Designing a minibinder against a Spirochaetota flavodoxin domain

The target was a flavodoxin domain-containing protein from Spirochaetota, possibly one domain of a longer chain. Its site combined exposed hydrophobic side chains with a basic patch and was approached by a three-helix binder of 63 residues. Every complex here was modelled, so structures and outcomes alike are predictions rather than measurements.

Target: MNGIVLYGSFHGTTEYFAQLISNSLGLQCENVHNFNIQDIDLYDFFIIGSAIQKFKFHPAVNNFFNNNADALKNKKIFLFISCYNPLILNDIFSQLNSEIQTSIKISMVLGGKINWKKLGFVEKLLVYGISLIHKVKLKNFDSINLKRVDKFIDKIKKNL

Starting binder: NPNAGLSPGERQQKALKEFIDKMQDIQDEALEAGATPKEAKAIQEKYADPEMDKVANARDEPQ

Structure prediction before any mutation:
């Protein structure tokens, strides 16, 4: 059974997770933007990681899902999300075509960073507003927990 | 006391990580039990407000 790790990353966190996962499983790892779509049938399963901005998949990940839905519906998909918001999964999962949702065997949010300097103006207003309402500081917060990466790898192994 | 020597901000950051871990564990357990992502989120939301109060109060926790 052949697999590959594909990722869409803005700031390196998703790429870091993808490299940890691919190294542990002995798989090829590529930026999804660089993946040759003619190779899609070389693989039986895909481990796909995405960063999140504005409650959306990374654009390259979104394009990969949208442009290859027919080929992917017959593949096993293991999805990981790099996001500080632990409640984000349903918001992004619900955006997927129903056949892709069915093909996803495991989905996990692995944590992420808020990088204030990389946020757009509207995102800064949202982060600041949440910080005031809940009396918490989210600016440059880091919720990465590497035990969750290990848990994701274990779940993949159990579902191959 | 695992919070000894932490500033108010450090205590809050630690509490926020614990909140996130709890929300993620709730999601993982719900999905393993066969819940949809929508159902898992509903369970997370049921616990989110009381758990976030602990995060907000962590700055003011007596040492």
């Amino acid at each position: 059974m052949n697999g590959i790790v594909l990722y869409g990353s803005f700031h390196g966190t998703t790429e870091y997770f993808a490299q940890l996962i691919s190294n542990s499983l002995g798989l090829q790892c590529e930026n999804v933007h660089n993946f040759n779509i003619q190779d899609i049938d070389l693989y039986d399963f895909f481990i796909i990681g995405s960063a999140i901005q504005k409650f959306k998949f990374h654009p390259a990940v979104n394009n990969f899902f949208n442009n290859n839905a027919d080929a992917l519906k017959n593949k096993k998909i293991f999805l990981f999300i790099s996001c500080y918001n632990p409640l984000i999964l349903n918001d992004i999962f619900s955006q997927l075509n129903s056949e892709i949702q069915t093909s996803i065997k495991i989905s996990m949010v692995l944590g992420g960073k808020i990088n204030w300097k990389k946020l757009g103006f509207v995102e800064k207003l949202l982060v600041y507003g949440i910080s005031l309402i809940h009396k918490v500081k989210l600016k440059n917060f880091d919720s990465i927990n590497l035990k969750r990466v290990d848990k994701f790898i274990d779940k993949i192994k159990k579902n191959l | 006391n695992p919070n000894a020597g932490l500033s108010p901000g450090e205590r809050q950051q630690k509490a926020l990580k614990e909140f996130i871990d709890k929300m993620q564990d709730i999601q993982d357990e719900a999905l393993e039990a066969g819940a949809t992502p929508k159902e898992a989120k509903a369970i997370q939301e049921k616990y989110a407000d009381p758990e976030m109060d602990k995060v907000a109060n962590a700055r003011d926790e007596p040492q």

Initially, the binder's first helix lay across target Phe141 and Pro86 and reached basic Arg148, Lys151 and Lys155. Its second helix met target Asn90 and Phe93, and its third touched His134 and Val136. Each round edited the incumbent, the best design so far.

Round 1. G9A/Q12R/P37L was a probable impairment. Binder Gln12 had hydrogen-bonded to the target's Lys135 backbone, and Pro37 had rested on target Asn90 and Phe93, while Gly9 had no steady partner. The variant could not be placed reliably, leaving the cause unknown.

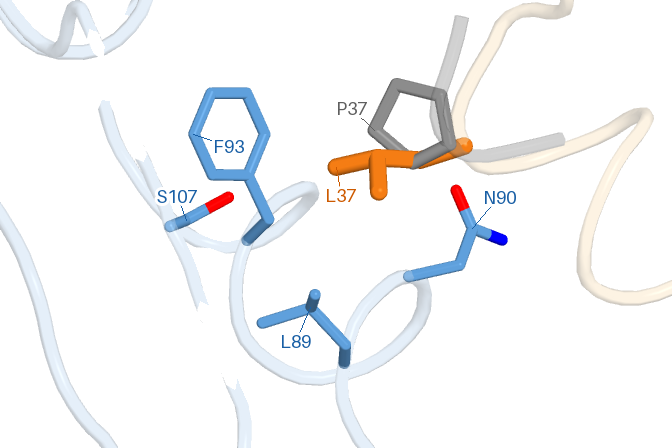
P37L near target Leu89, Asn90 and Phe93, with the old side chain gray, the new one orange and target residues blue. These views use one predicted model apiece and draw its polar contacts as dashes; the discussion ignores those that don't recur across predictions.

Round 2. K17H/K38N/Q44Y was predicted to be far worse than the incumbent. Binder Lys17 had lain against target Phe141, Lys38 had bonded through its backbone to Asn90, and Gln44 had bonded to the Pro86 backbone. Tyrosine might have been too bulky to replace that glutamine, but no trustworthy pose emerged to check.

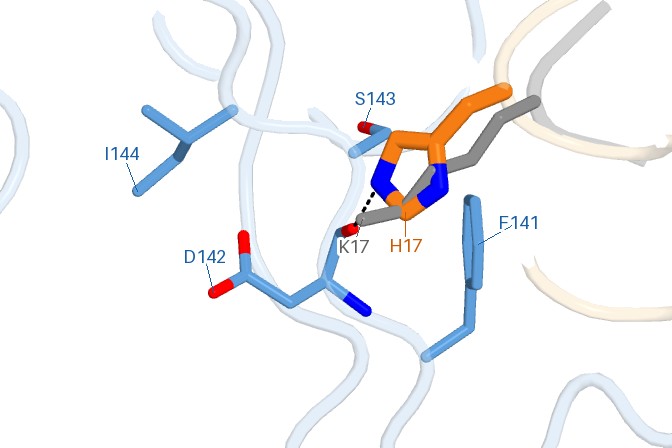
K17H beside target Phe141, Asp142 and Ser143.

Round 3. With G9A/R59L, affinity was expected to decrease. Binder Arg59 had sat near target Lys137, so leucine removed a possible repulsion between like charges. The placement nevertheless became uncertain, and the old contacts did not explain why.

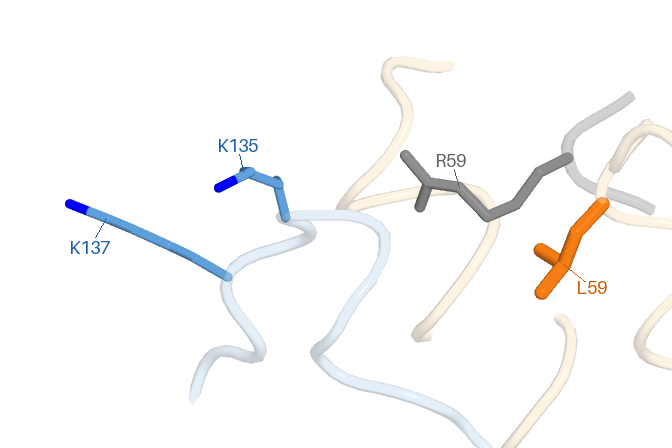
R59L with target Lys135 and Lys137.

Round 4. Judged against the incumbent, the modelled hold of Q12R/E61M was neither firmer nor looser. The pose shifted, and binder Arg12 only grazed target Leu132, giving up glutamine's contacts with Lys135 and Val136. Binder position 61 remained without a steady partner.

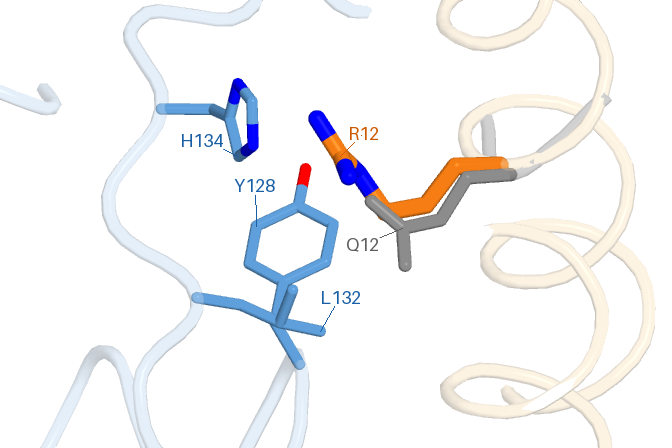
Q12R near target Tyr128, Leu132 and His134, with the old binder overlaid on the new pose.

Round 5. Q24T/D28N/K38R probably weakened binding. Binder Thr24 packed against target Pro86, Val109 and Arg148 without glutamine's hydrogen bonds, and Arg38 lost touch with Asn90. Neutral Asn28 bonded to the target's Val109 backbone but surrendered salt bridges to Arg148 and Lys151, a plausible cost even though binder Asp21 and Asp25 now paired with Arg148.

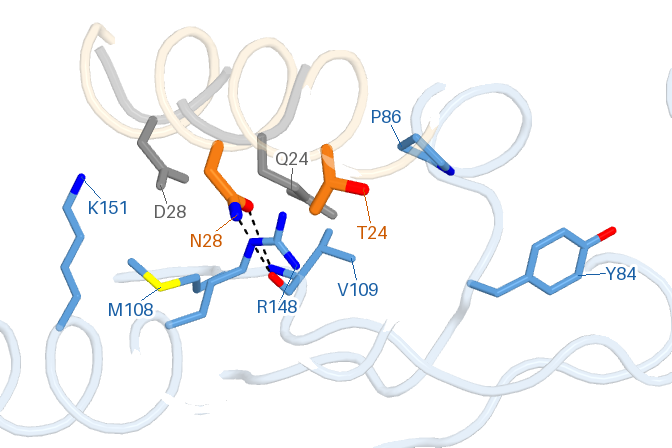
Q24T/D28N among target Pro86, Val109, Arg148 and Lys151.

Round 6. G9A/E61M was computed to be about equivalent to the incumbent. Neither binder position engaged the target steadily, before or after. This suggested that G9A alone had not caused the earlier losses.

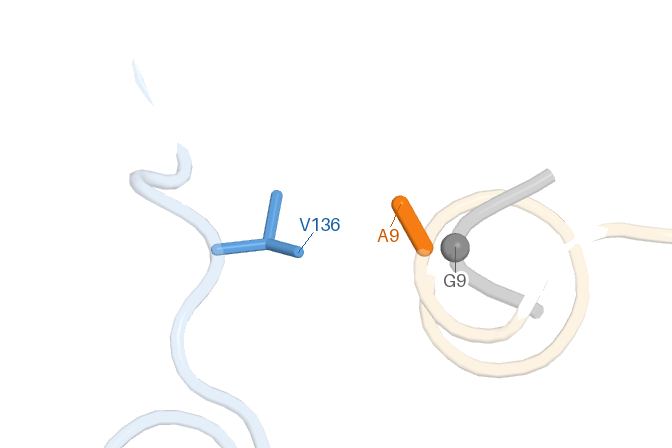
G9A with target Val136.

Round 7. With Q27M/D28K/P37A, predicted affinity fell sharply, and no dependable pose was found. Binder Gln27 had touched target Leu89, and Pro37 had covered Phe93. The charge reversal at binder position 28 was the natural suspect, since it replaced the acidic partner of target Arg148 and Lys151 with another positive group.

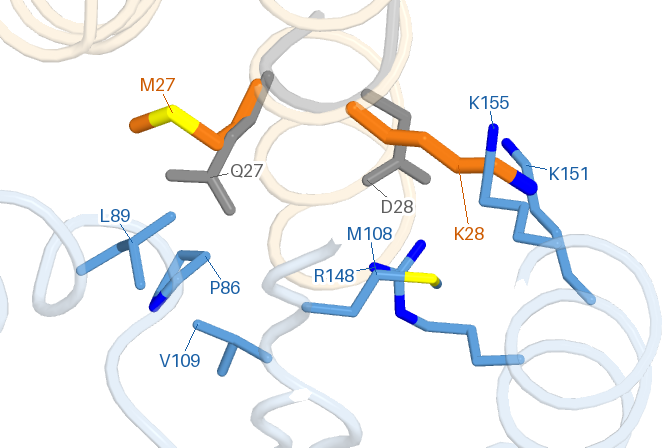
Q27M/D28K near target Leu89, Arg148 and Lys151, with the variant overlaid on the earlier pose.

Round 8. Against the incumbent, Q12R/Q63L had much the same predicted grip. Binder Arg12 again lost glutamine's contacts, this time merely brushing target Ile130 and His134. Leucine at the binder's tip, like the glutamine before it, found no lasting partner.

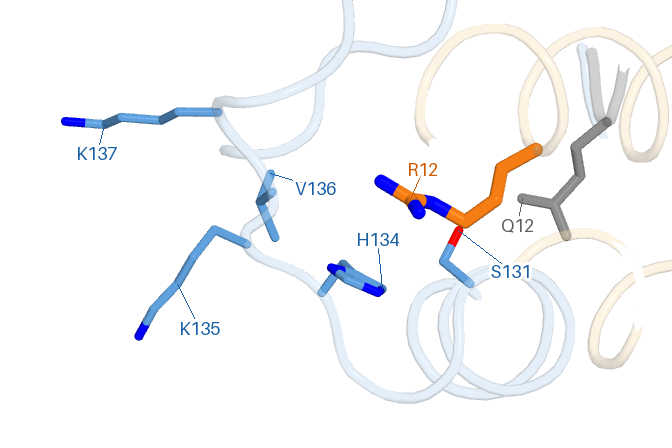
Q12R near target His134, Lys135 and Val136.

Round 9. K17Y/Q24I/E32V was probably a severe impairment. The edits disturbed three contact points along the binder's first helix: Lys17 on target Phe141, Gln24 on Val109 and Arg148, and Glu32 paired with Lys155. Valine could not keep that salt bridge, and beta-branched side chains suit helices poorly, but without a credible pose these remained conjectures.

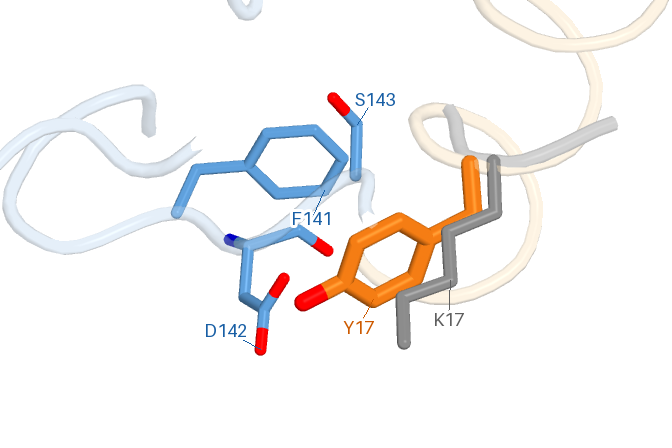
K17Y beside target Phe141 and Ser143, with the variant overlaid on the earlier pose.

Round 10. Q12R/Q24L was predicted to be far better and became the incumbent. Binder Leu24 traded glutamine's hydrogen bonds for packing against target Pro86, Val109 and Arg148, while Arg12 left Lys135 and Val136 for Ile130. Since Q12R had twice appeared in neutral variants, leucine was the likelier contributor, though it was never tested alone. It may have suited this partly nonpolar patch better than beta-branched threonine or isoleucine, both tried alongside other edits.

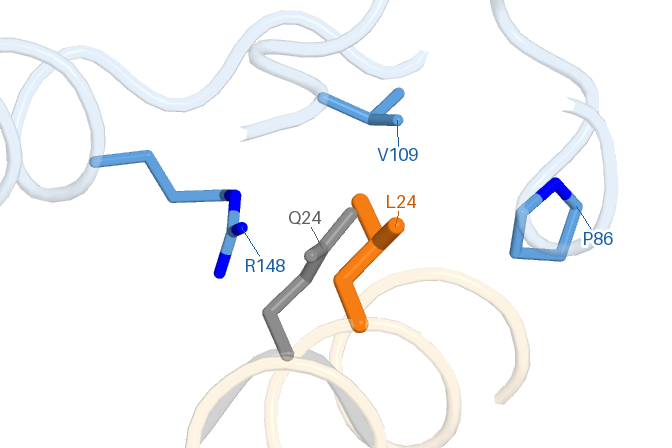
Q24L against target Pro86, Val109 and Arg148.

Round 11. With L31Y/A56M, affinity was expected to drop steeply. Binder Leu31 had only skimmed target Leu89 and Ser107, whereas tyrosine packed on Leu89 and hydrogen-bonded to Asn90. Met56 stayed unengaged. The pose shifted and binder Lys38 lost its bond to target Asn90, so the ring may have gained contacts by displacing a better arrangement.

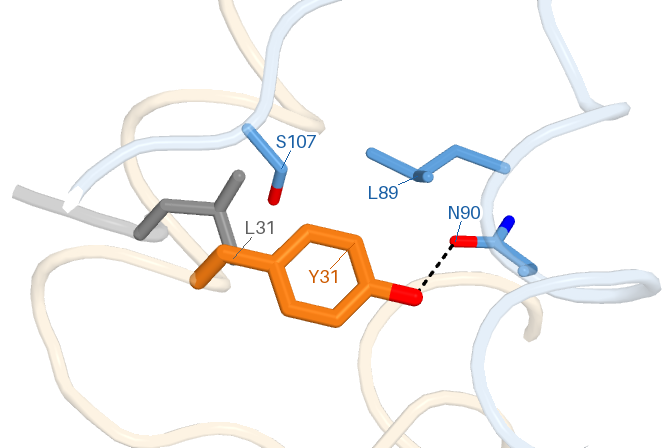
L31Y near target Leu89, Asn90 and Ser107.

Round 12. Compared with the incumbent, P37I/V55I/R59L had a looser modelled hold. Binder Ile37 added target Leu89 to proline's contacts, while Ile55 and Leu59 made no steady ones. Binder Lys38 lost its bond to target Asn90 and Lys41 its salt bridge to Asp91, which perhaps outweighed the extra packing.

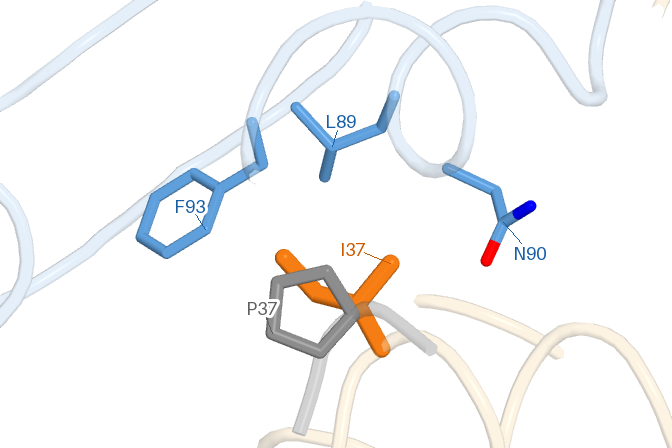
P37I against target Leu89, Asn90 and Phe93.

Round 13. Q13W/D25E/Q27Y was likely a major setback. Binder Gln13 had packed on target Val136 and Phe141, Asp25 had paired with Arg148, and Gln27 had touched Leu89. Two large rings might have crowded the interface, although the binder's position was too uncertain to tell.

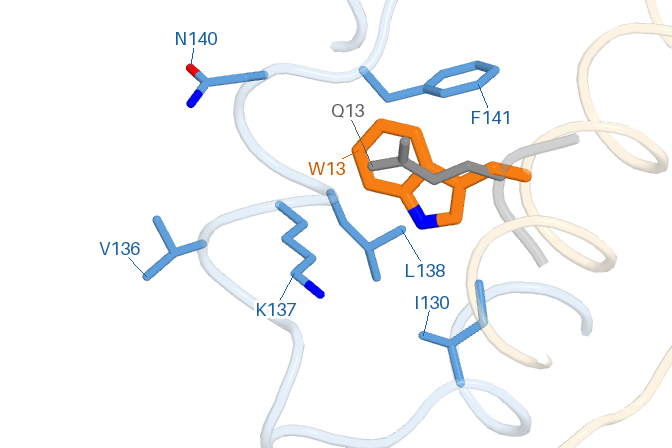
Q13W near target Val136, Lys137 and Phe141.

Round 14. K17Y/K38F/E45M was computed to be worse. Binder Tyr17 kept the contact with target Phe141, Phe38 kept its backbone bond and added packing on Asn90, and Met45 settled onto Leu87. However, binder Leu16 came off target Phe141 and Ile20 off Ser143, suggesting that the added bulk disturbed neighbouring packing.

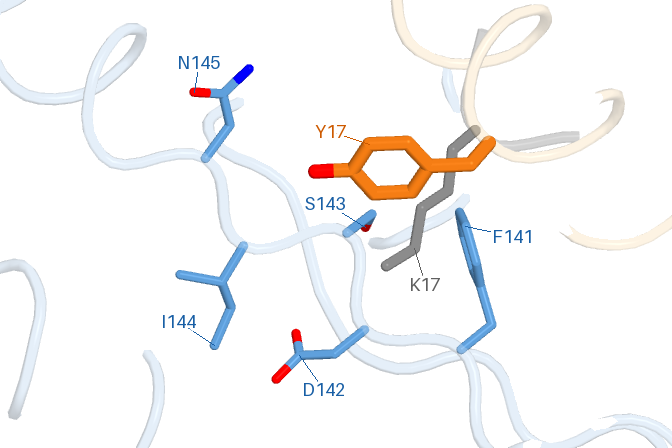
K17Y beside target Phe141, Asp142 and Ser143.

Round 15. With Q13R/D28E/E32D, affinity was expected to stay put. Binder Arg13 still packed on target Phe141 and exchanged Val136 for a bond to the Lys137 backbone. Binder Glu28 retained the salt bridges to target Arg148 and Lys151, and Asp32 the one to Lys155. Charge apparently mattered more here than side-chain length.

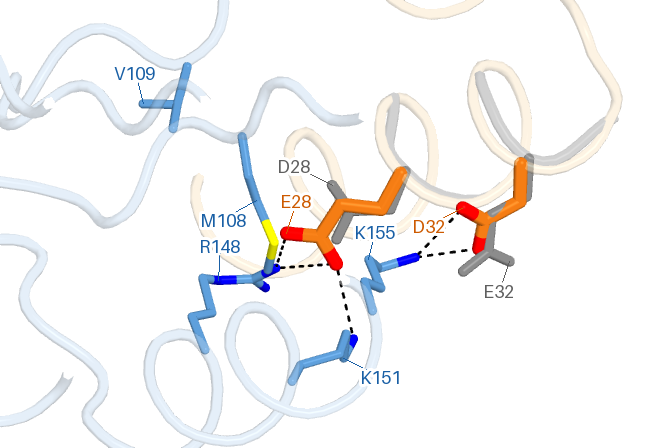
D28E/E32D facing target Arg148, Lys151 and Lys155.

Round 16. Judged against the incumbent, P37L/E61M/P62V had a firmer predicted hold, and it was carried forward. Binder Leu37 added target Leu89 to proline's contacts. In a shifted pose, two previously idle binder positions engaged, Met61 with target Phe55 and Val62 with Leu126, and binder Glu10 paired with Lys137. E61M had done little before, so replacing rigid proline may have let the tail reach these hydrophobic residues, though no variant isolated that effect.

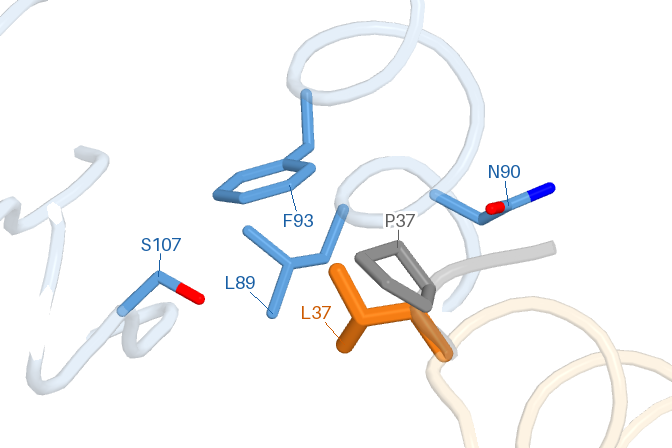
P37L against target Leu89, Asn90 and Phe93.

Round 17. K17A/M61K was probably a heavy loss. Binder Ala17 still touched target Phe141, but Lys61 abandoned methionine's contact with Phe55. The pose moved, and binder Gly9 and Glu10 lost target Lys137. Either the smaller side chain at 17 or the loss of nonpolar packing at 61 could have been responsible.

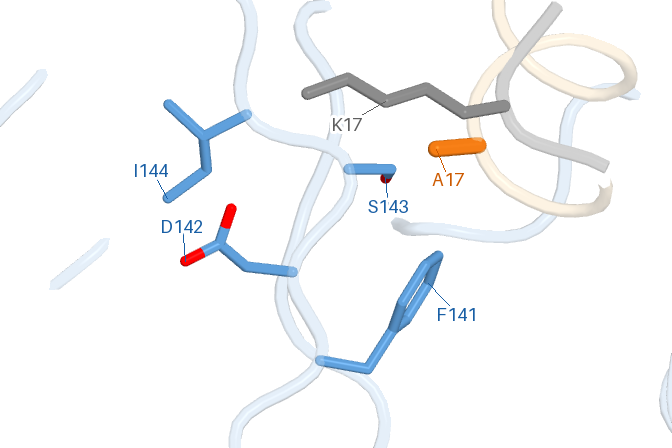
K17A beside target Phe141 and Ser143.

Round 18. G9K/L31E/R59L was predicted to be better and became the incumbent. Binder Lys9 kept glycine's backbone bond to target Lys137 and added packing on Lys135 and Lys137, while Glu31, replacing an unengaged leucine, just reached Lys155. Binder Arg59 had lain on target Leu126, Val127 and Ile130, whereas leucine nestled against Tyr84, Ile114 and Leu138, and nearby binder residues gained Asn85 and Phe55. R59L had appeared in two losing variants, so any benefit presumably depended on the repositioned third helix or its companion edits.

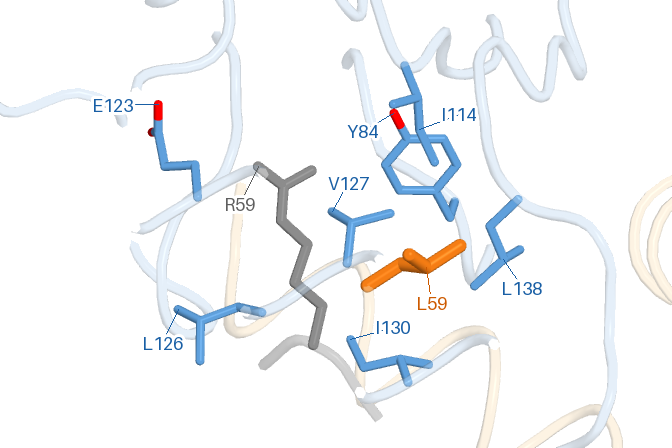
R59L among target Tyr84, Ile114, Ile130 and Leu138.

That last incumbent was the overall best, predicted to bind far better than the start through a confidently modelled interface. It carried G9K/Q12R/Q24L/L31E/P37L/P62V together with R59L/E61M.

Final binder: NPNAGLSPKERRQKALKEFIDKMLDIQDEAEEAGATLKEAKAIQEKYADPEMDKVANALDMVQ

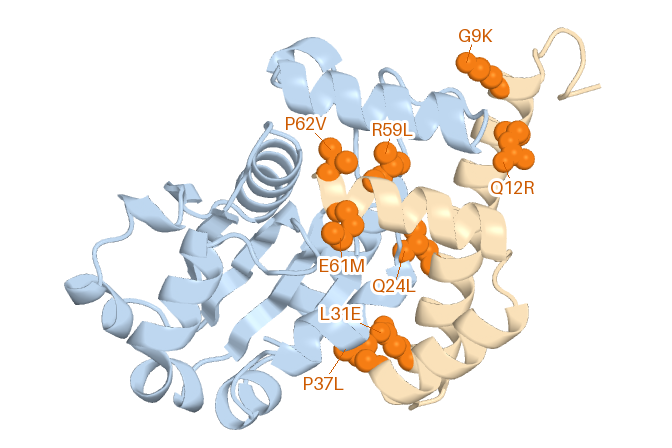
The final complex, with the target pale blue, the binder pale orange and the changed side chains as orange spheres.

For this target, the predictions favored a first helix that covered target Phe141 and Pro86 with binder Leu16, Lys17, Ile20 and Met23, with leucine at 24 against Val109. They favored an acid at binder 28 facing target Arg148 and Lys151, and backbone bonds from binder 9, 12 and 13 to the target's His134 to Lys137 stretch. On the second helix, the preferred arrangement put leucine at 37 over target Leu89 and Phe93 while preserving the bonds to Asn90 and Asp91. Near the binder's end, nonpolar side chains at 59, 61 and 62 suited target Tyr84, Phe55 and Leu126, provided the pose brought them within reach.

The predictions disfavored variants that removed the negative charge at binder 28, put lysine at 61, or placed aromatic rings at 13, 17, 27, 31, 38 or 44. Because edits always came in groups, these preferences remained inferences about individual positions.